Scientist: The target is a LytTR family DNA-binding domain-containing protein from Pseudomonas. These are the two sequences.

Target: MQILVIKAEEHYVRITTSRGEELVLYRFSNALADVAEEDGSRVHRSYWVRRCAVVSRRTHGKNMELLMSNGVVVPVSRCYHELVNKMVRVQG

Starting nanobody: EVQLVESGGGVVQPGGSLRLSCVASRISFIPEPMAWYRQTPGNQRDWLATIADDGNQYYADSVKGRFTVSRDNAKNTVYLQMNSLRPEDTALYYCRDLRGKYWGQGTLVTVSS

Predicted structure:
Amino acid sequence: MQILVIKAEEHYVRITTSRGEELVLYRFSNALADVAEEDGSRVHRSYWVRRCAVVSRRTHGKNMELLMSNGVVVPVSRCYHELVNKMVRVQG
Amino acid sequence: EVQLVESGGGVVQPGGSLRLSCVASRISFIPEPMAWYRQTPGNQRDWLATIADDGNQYYADSVKGRFTVSRDNAKNTVYLQMNSLRPEDTALYYCRDLRGKYWGQGTLVTVSS
């Protein structure tokens, strides 16, 4: 079982896995530290995503979104756009 | 606008197999990421499998190894091959256009001895 998405929700993090979704009383900064060695990245002040679970990227105007393997849509903050563009371009 | 029509559901014994189809109409189905979900009464729809526009496949743990998603772009069709079916696989099965967020009407699968 792998973590696909971590979302900050006030005092909780919502953890999406290949098995389902959990809401956990936990700080987002601590969750980011827990996954620091995983192949993923923070893409928004409130979101971390696993690289291999990104299905596609969509840009609409100045907004960018990622479609995750389980259908979850993740917004990408502007300061992460360049990082995400490189991350989504699979090494050929 | 996209219309999605699922078919291939039916009644099957445990251990059996079914192949579901989802036909997209009205616009080019390709290259849209497509997914399969299922729903039992009183519950939310559960994600099962996704096939990306580049052909990459993704599966929920509950079906990995038993279900296979595939697509035939010439027919605007996505398939879900379901093997080793169990009574807990009984549900209404939906396909979904993930990018356009469209849903089909569903096809019923019943696994019963």
């Amino acid at each position: 079982m792998q973590i696909l998405v971590i979302k900050a929700e006030e005092h909780y993090v919502r953890i999406t896995t290949s098995r389902g979704e959990e809401l956990v009383l936990y700080r987002f900064s601590n969750a980011l530290a827990d996954v620091a060695e995983e192949d993923g990245s923070r893409v928004h002040r409130s979101y971390w995503v696993r690289r291999c679970a990104v299905v596609s990227r969509r840009t609409h105007g100045k907004n960018m979104e990622l479609l995750m393997s389980n259908g979850v849509v993740v917004p990408v903050s502007r300061c992460y756009h360049e990082l995400v563009n490189k991350m989504v371009r699979v090494q050929g | 606008e996209v219309q999605l029509v699922e078919s291939g559901g039916g009644v099957v014994q445990p251990g059996g197999s079914l192949r579901l189809s989802c036909v997209a109409s009205r616009i080019s189905f390709i290259p849209e990421p497509m997914a399969w979900y299922r729903q039992t009464p009183g519950n939310q729809r559960d994600w099962l499998a996704t096939i990306a526009d580049d052909g990459n496949q993704y599966y929920a743990d509950s079906v990995k190894g038993r279900f296979t998603v595939s697509r035939d772009n010439a027919k605007n069709t996505v398939y879900l091959q379901m093997n080793s079916l169990r009574p807990e696989d009984t549900a209404l099965y939906y396909c979904r256009d993930l990018r356009g967020k469209y849903w089909g009407q569903g096809t019923l699968v019943t696994v019963s001895s």

Every structure and binding effect we discuss is a computer prediction; nothing has been measured in a laboratory.

Scientist: Trial 1 is P33S on the starting design. Is it favourable or unfavourable for binding?

Colleague: Favourable, by prediction: the variant ranks plainly better and becomes the incumbent. Counting sequentially along the chain, residue 33 lies in the binder's CDR1. P33 rests against the target's V55 and L67, while S33 keeps only a marginal contact with V55. So the substitution gives up greasy contact and still comes out ahead. Elsewhere, the binder's D46 now sits against the target's R19, and that pairing of opposite charges may help, though the contacts don't fully account for the gain.

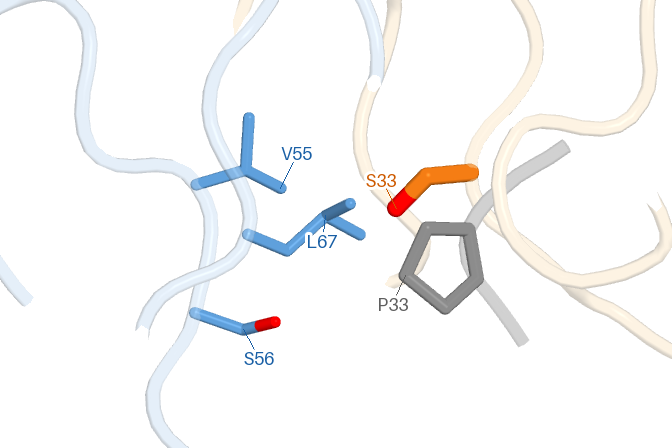
Close-up of P33S with target residues V55, S56 and L67; the old side chain is gray, the new one orange and the target's residues blue. Each close-up shows one of several predicted models, with close polar atoms joined by dashes; the description keeps to bonds found in a majority of the models.

Scientist: Trial 2 puts R96G on the incumbent. Good or bad for binding?

Colleague: Bad, and by a wide margin in the predictions, so the incumbent stands. R96 is in CDR3, where its side chain hydrogen-bonds to the backbone of the target's N70. Glycine has no side chain to make that bond, and the model can't place residue 96 reliably any more. Losing the long, polar arm is the likely reason.

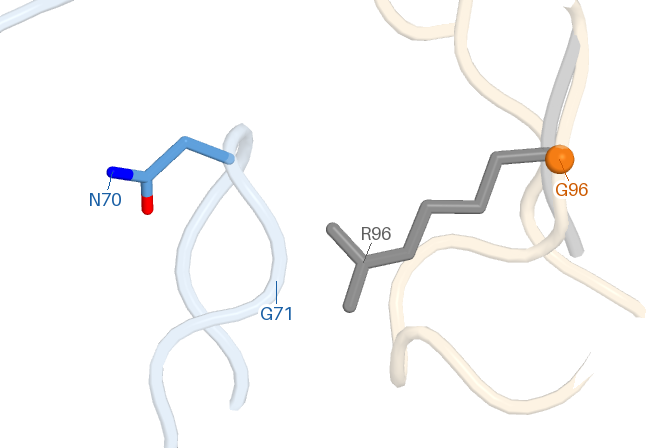
Close-up of R96G, laid onto the earlier design's pose, with target residues N70 and G71.

Scientist: Trial 3 is R99W. If it were made, would binding to the target suffer?

Colleague: No, binding is predicted to improve plainly, and W99 is carried forward. In CDR3, R99 hydrogen-bonds to the target's S56 and lies against R58 and L67, which leaves two positive charges close together. W99 keeps a hydrogen bond to S56 and spreads over R57, R58, E65, L67 and V73. Swapping a like charge for a broad aromatic surface probably helps.

The pose also shifts. The binder's D61 gains hydrogen bonds to S18, through both backbone and side chain, while D46 leaves R19 and W47 loses its contact with L4 and a backbone hydrogen bond with S18. The gain therefore may not belong to residue 99's own contacts alone.

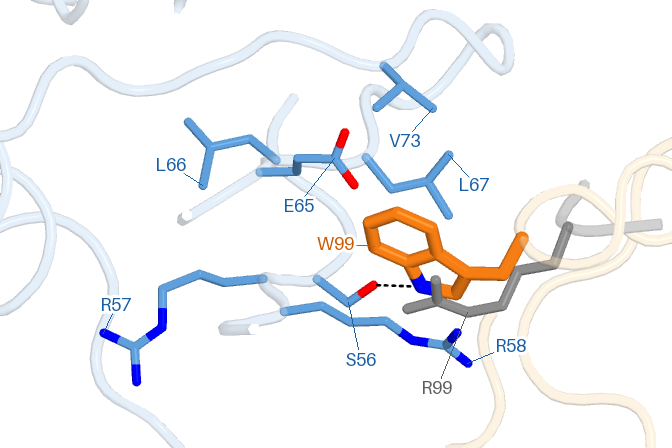
Close-up of R99W with target residues S56, R57, R58, E65, L66, L67 and V73.

Scientist: Trial 4 is E32W. Is the binding of the binder to the target lower or higher after it?

Colleague: Lower, by a large predicted margin, so E32 stays. This one is hard to read. Residue 32 is in CDR1, and neither the glutamate nor the tryptophan holds a steady contact with the target. The substitution removes a negative charge and adds bulk, but the contacts don't show which of those matters, if either.

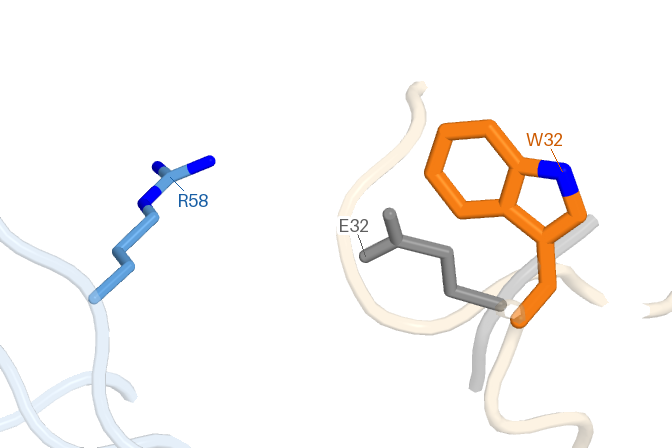
Close-up of E32W with target residue R58.

Scientist: Trial 5 is Y58E, in CDR2. Does it bring about stronger binding than that of the incumbent?

Colleague: No, binding is predicted to weaken severely, and the incumbent is unchanged. Y58 lies against the target's V55, on a strand, and S69, in a loop. With glutamate there, the model no longer settles on a position for the residue. A charged side chain is probably a poor replacement for an aromatic ring beside a greasy valine.

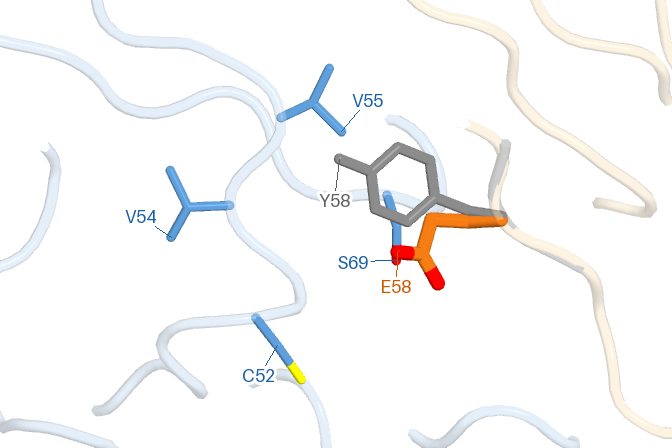
Close-up of Y58E, laid onto the earlier design's pose, with target residues C52, V54, V55 and S69.

Scientist: Trial 6 combines S33I/L98F. What is the expected outcome relative to the incumbent?

Colleague: Likely much impaired, so neither substitution is kept. S33 makes only light contact with V55, S56 and L67, while L98, in CDR3, nestles against L67 and G71. Both new side chains are larger, and the model is unsure where either one goes. Crowding is a reasonable guess, but this trial can't say which substitution does the damage.

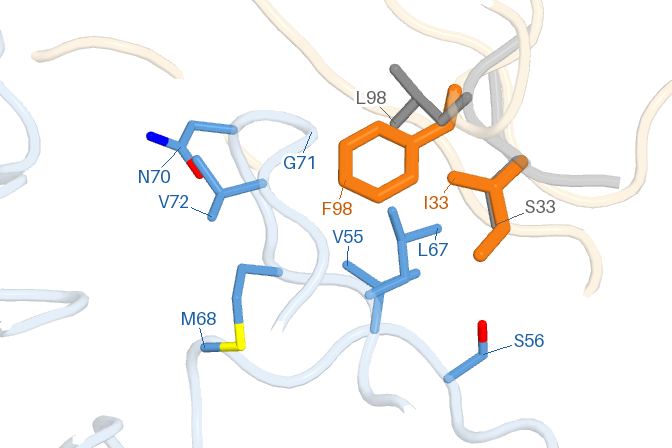
Close-up of S33I/L98F, laid onto the earlier design's pose, with target residues V55, S56, L67, M68, N70, G71 and V72.

Scientist: Trial 7 returns to position 58 with Y58K. Favourable or unfavourable?

Colleague: Unfavourable, with a large predicted loss; Y58 remains. The tyrosine's contacts with V55 and S69 have no dependable replacement. Lysine carries the opposite charge to glutamate, yet it fares badly too. That suggests the trouble is losing the aromatic ring, or placing any charge here, rather than the sign of the charge.

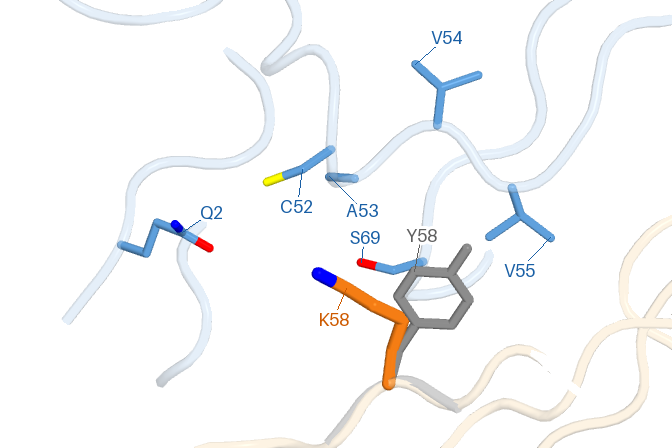
Close-up of Y58K, laid onto the earlier design's pose, with target residues Q2, C52, A53, V54, V55 and S69.

Scientist: Trial 8 is E32Y. Good or bad for binding?

Colleague: Bad, again by a wide predicted margin, and E32 is retained. As with tryptophan, there is no steady contact at residue 32 before or after, so the contacts give no explanation. What the two failures share is the exchange of a negative charge for an aromatic ring. The target's positively charged R58 is in this neighbourhood, so the charge may matter, but that is only a possibility.

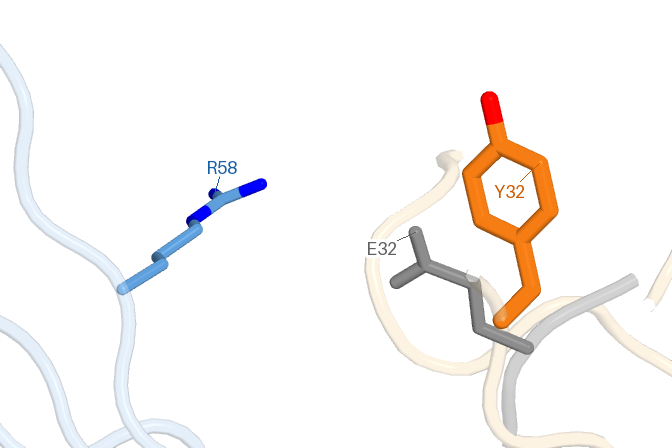
Close-up of E32Y with target residue R58.

Scientist: Trial 9 is R96T. Would binding suffer if it were made?

Colleague: Yes, predicted binding suffers badly, and the incumbent holds. In the present pose R96 only grazes the target's G71, so little direct contact is at stake. Even so, the model can't place T96 with any certainty. Threonine is polar but short and uncharged, so, as with glycine, the missing length or positive charge may be to blame.

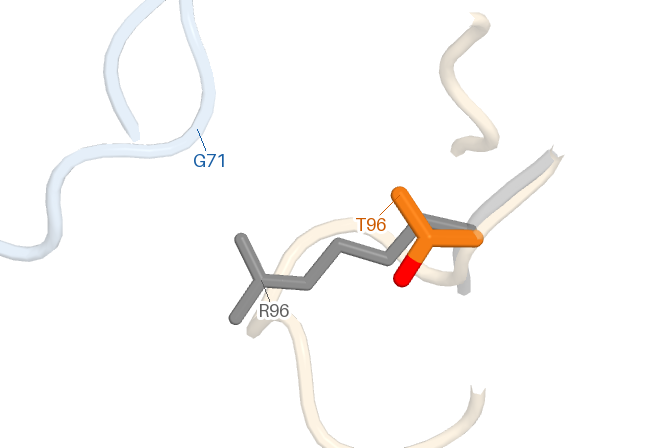
Close-up of R96T, laid onto the earlier design's pose, with target residue G71.

Scientist: Trial 10 pairs two CDR2 substitutions, T50L/Y58L. Is binding higher or lower?

Colleague: Far lower, according to the predictions, so both original residues stay. The side chain of T50 hydrogen-bonds to the backbone of the target's S69, and leucine can't do that. Y58 gives up its ring for a greasy but non-aromatic side chain. Neither leucine is positioned reliably, and since they were made together, the blame can't be divided.

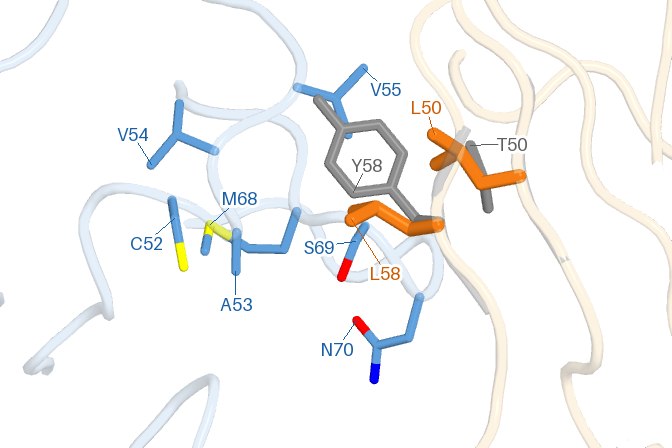
Close-up of T50L/Y58L, laid onto the earlier design's pose, with target residues C52, A53, V54, V55, M68, S69 and N70.

Scientist: Trial 11 is W99S. Does it bring about stronger binding than the incumbent's?

Colleague: No, binding is expected to weaken greatly, and W99 stays. The tryptophan touches R57, R58, E65, L67 and V73 as well as hydrogen-bonding to S56. Serine is polar, but probably far too small to cover that surface, and its placement is uncertain.

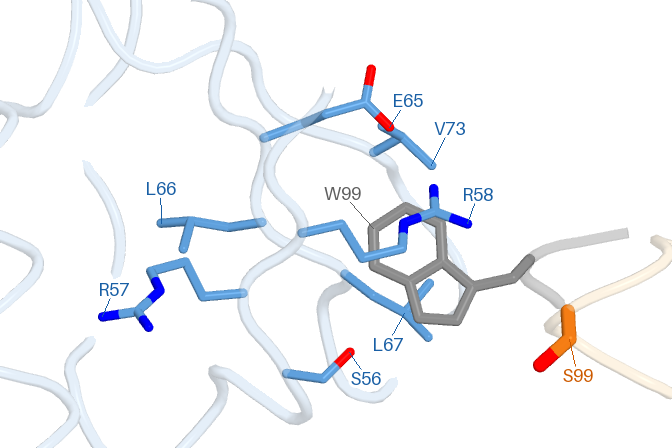
Close-up of W99S with target residues S56, R57, R58, E65, L66, L67 and V73.

Scientist: Trial 12 is T50N, by itself. What is the expected outcome?

Colleague: Likely heavily impaired relative to the incumbent, which is kept. T50's hydrogen bond to the backbone of S69 is no longer seen with confidence. Asparagine can also form hydrogen bonds, so polarity alone doesn't seem to be enough; its larger, differently shaped side chain may not suit the spot.

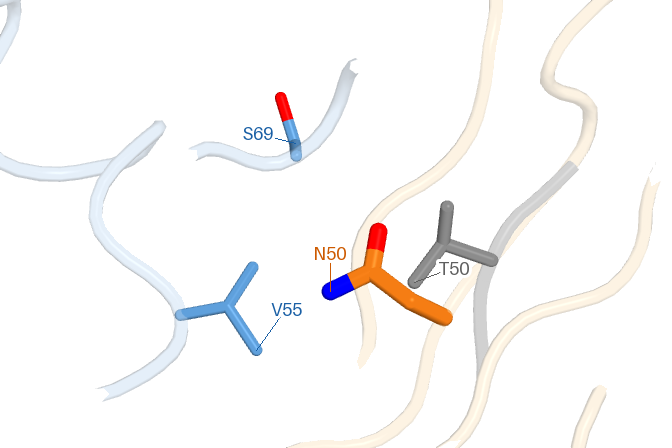
Close-up of T50N with target residues V55 and S69.

Scientist: Trial 13 is F29S/Y58W. Favourable or unfavourable?

Colleague: Favourable: the pair is predicted to be plainly better, and both substitutions join the incumbent. W58 keeps the contacts with V55 and S69 and adds a side-chain hydrogen bond to the backbone of the target's C52. The binder's W99 also reaches L66. Residue 29, in CDR1, has no steady contact either way. The visible gains are thus at position 58, where a larger aromatic with a polar N–H seems to suit, but F29S was never tried alone and its share is unknown.

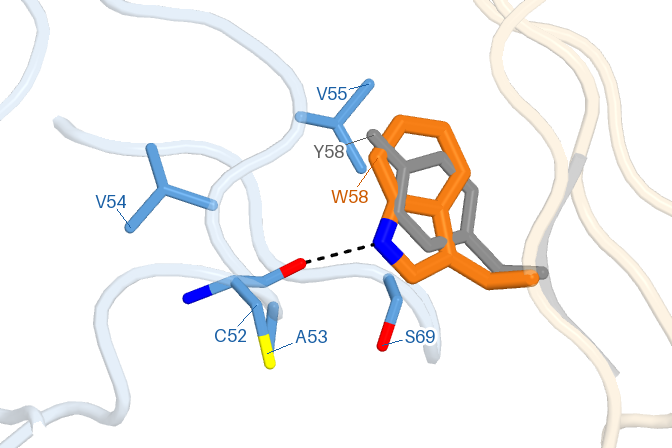
Close-up of the Y58W substitution with target residues C52, A53, V54, V55 and S69.

Scientist: Trial 14 is L98V. Good or bad?

Colleague: Bad, with a large predicted loss, so L98 stays. Leucine sits against L67 and G71, whereas the model has no firm position for valine. Valine is just as greasy but smaller, so it may fill the space less well.

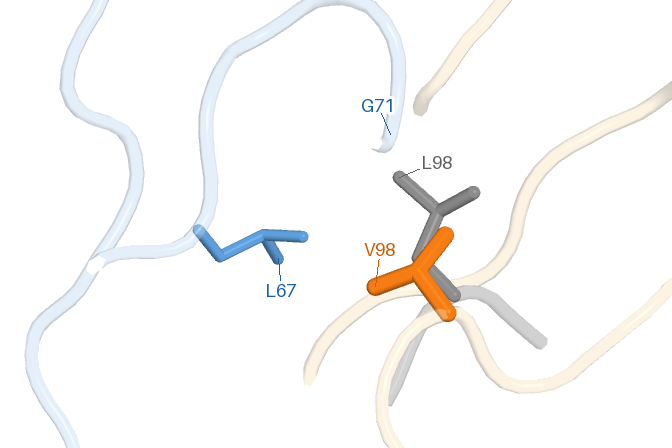
Close-up of L98V with target residues L67 and G71.

Scientist: Trial 15 is W99F. Would binding suffer?

Colleague: Yes, it is predicted to suffer badly, and W99 is retained. Phenylalanine is still aromatic, but it is smaller and its side chain can't hydrogen-bond to S56 as tryptophan's does. The model doesn't place it securely against the surface W99 covers, so a ring alone appears insufficient.

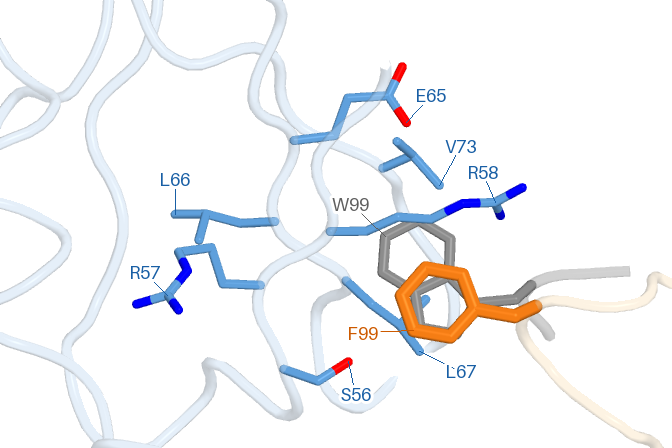
Close-up of W99F with target residues S56, R57, R58, E65, L66, L67 and V73.

Scientist: Trial 16 is L98F, now without S33I. Is binding higher or lower?

Colleague: Much lower in the predictions, and the incumbent stands. L98's contacts with L67 and G71 are not reliably replaced. Phenylalanine is bulkier, so crowding is plausible. This shows that L98F is harmful by itself in the current design, though it doesn't clear S33I in the earlier pair.

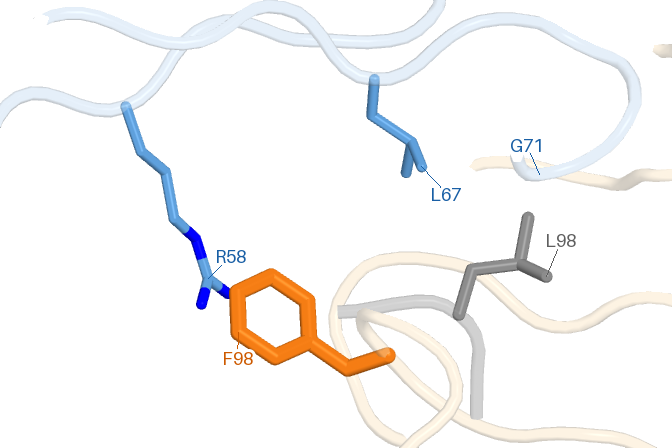
Close-up of L98F, laid onto the earlier design's pose, with target residues R58, L67 and G71.

Scientist: So which design is best overall, and what does it carry?

Colleague: The one from trial 13, with P33S, R99W and F29S/Y58W. It is predicted to be far better than the start.

Final design: EVQLVESGGGVVQPGGSLRLSCVASRISSIPESMAWYRQTPGNQRDWLATIADDGNQWYADSVKGRFTVSRDNAKNTVYLQMNSLRPEDTALYYCRDLWGKYWGQGTLVTVSS

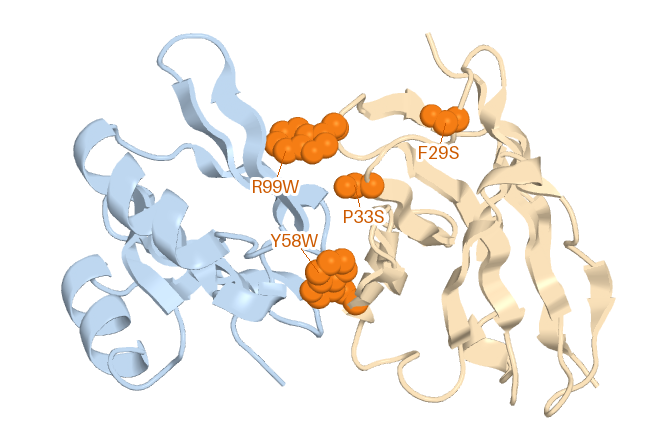
The whole final complex, with the target pale blue, the binder pale orange and the side chains that differ from the start shown as orange spheres.

Scientist: What does this target want from a binder?

Colleague: The predictions favor a broad aromatic with a polar edge at two positions. W99 covers the patch from R57 to V73 and bonds to S56; serine and phenylalanine both fail there. W58 sits on V55 and S69 and bonds to the backbone of C52. Charge at 58 is best avoided, and leucine is doubtful, having been tried only alongside T50L.

Between them, L98 wants to stay leucine, since both smaller valine and larger phenylalanine lose. T50 should stay threonine for its bond to the backbone of S69. Keep R96 long and positively charged, although its contacts are slight in later poses.

Keep E32 as well: in the final model it forms a salt bridge with R58, which fits the failure of both aromatic replacements without proving the cause. In the framework, W47 and Y37 hold the S69–N70 loop, and D61 pairs with S18 and R19; none of these three was varied. At 33, small serine is favored over proline, while isoleucine remains unresolved.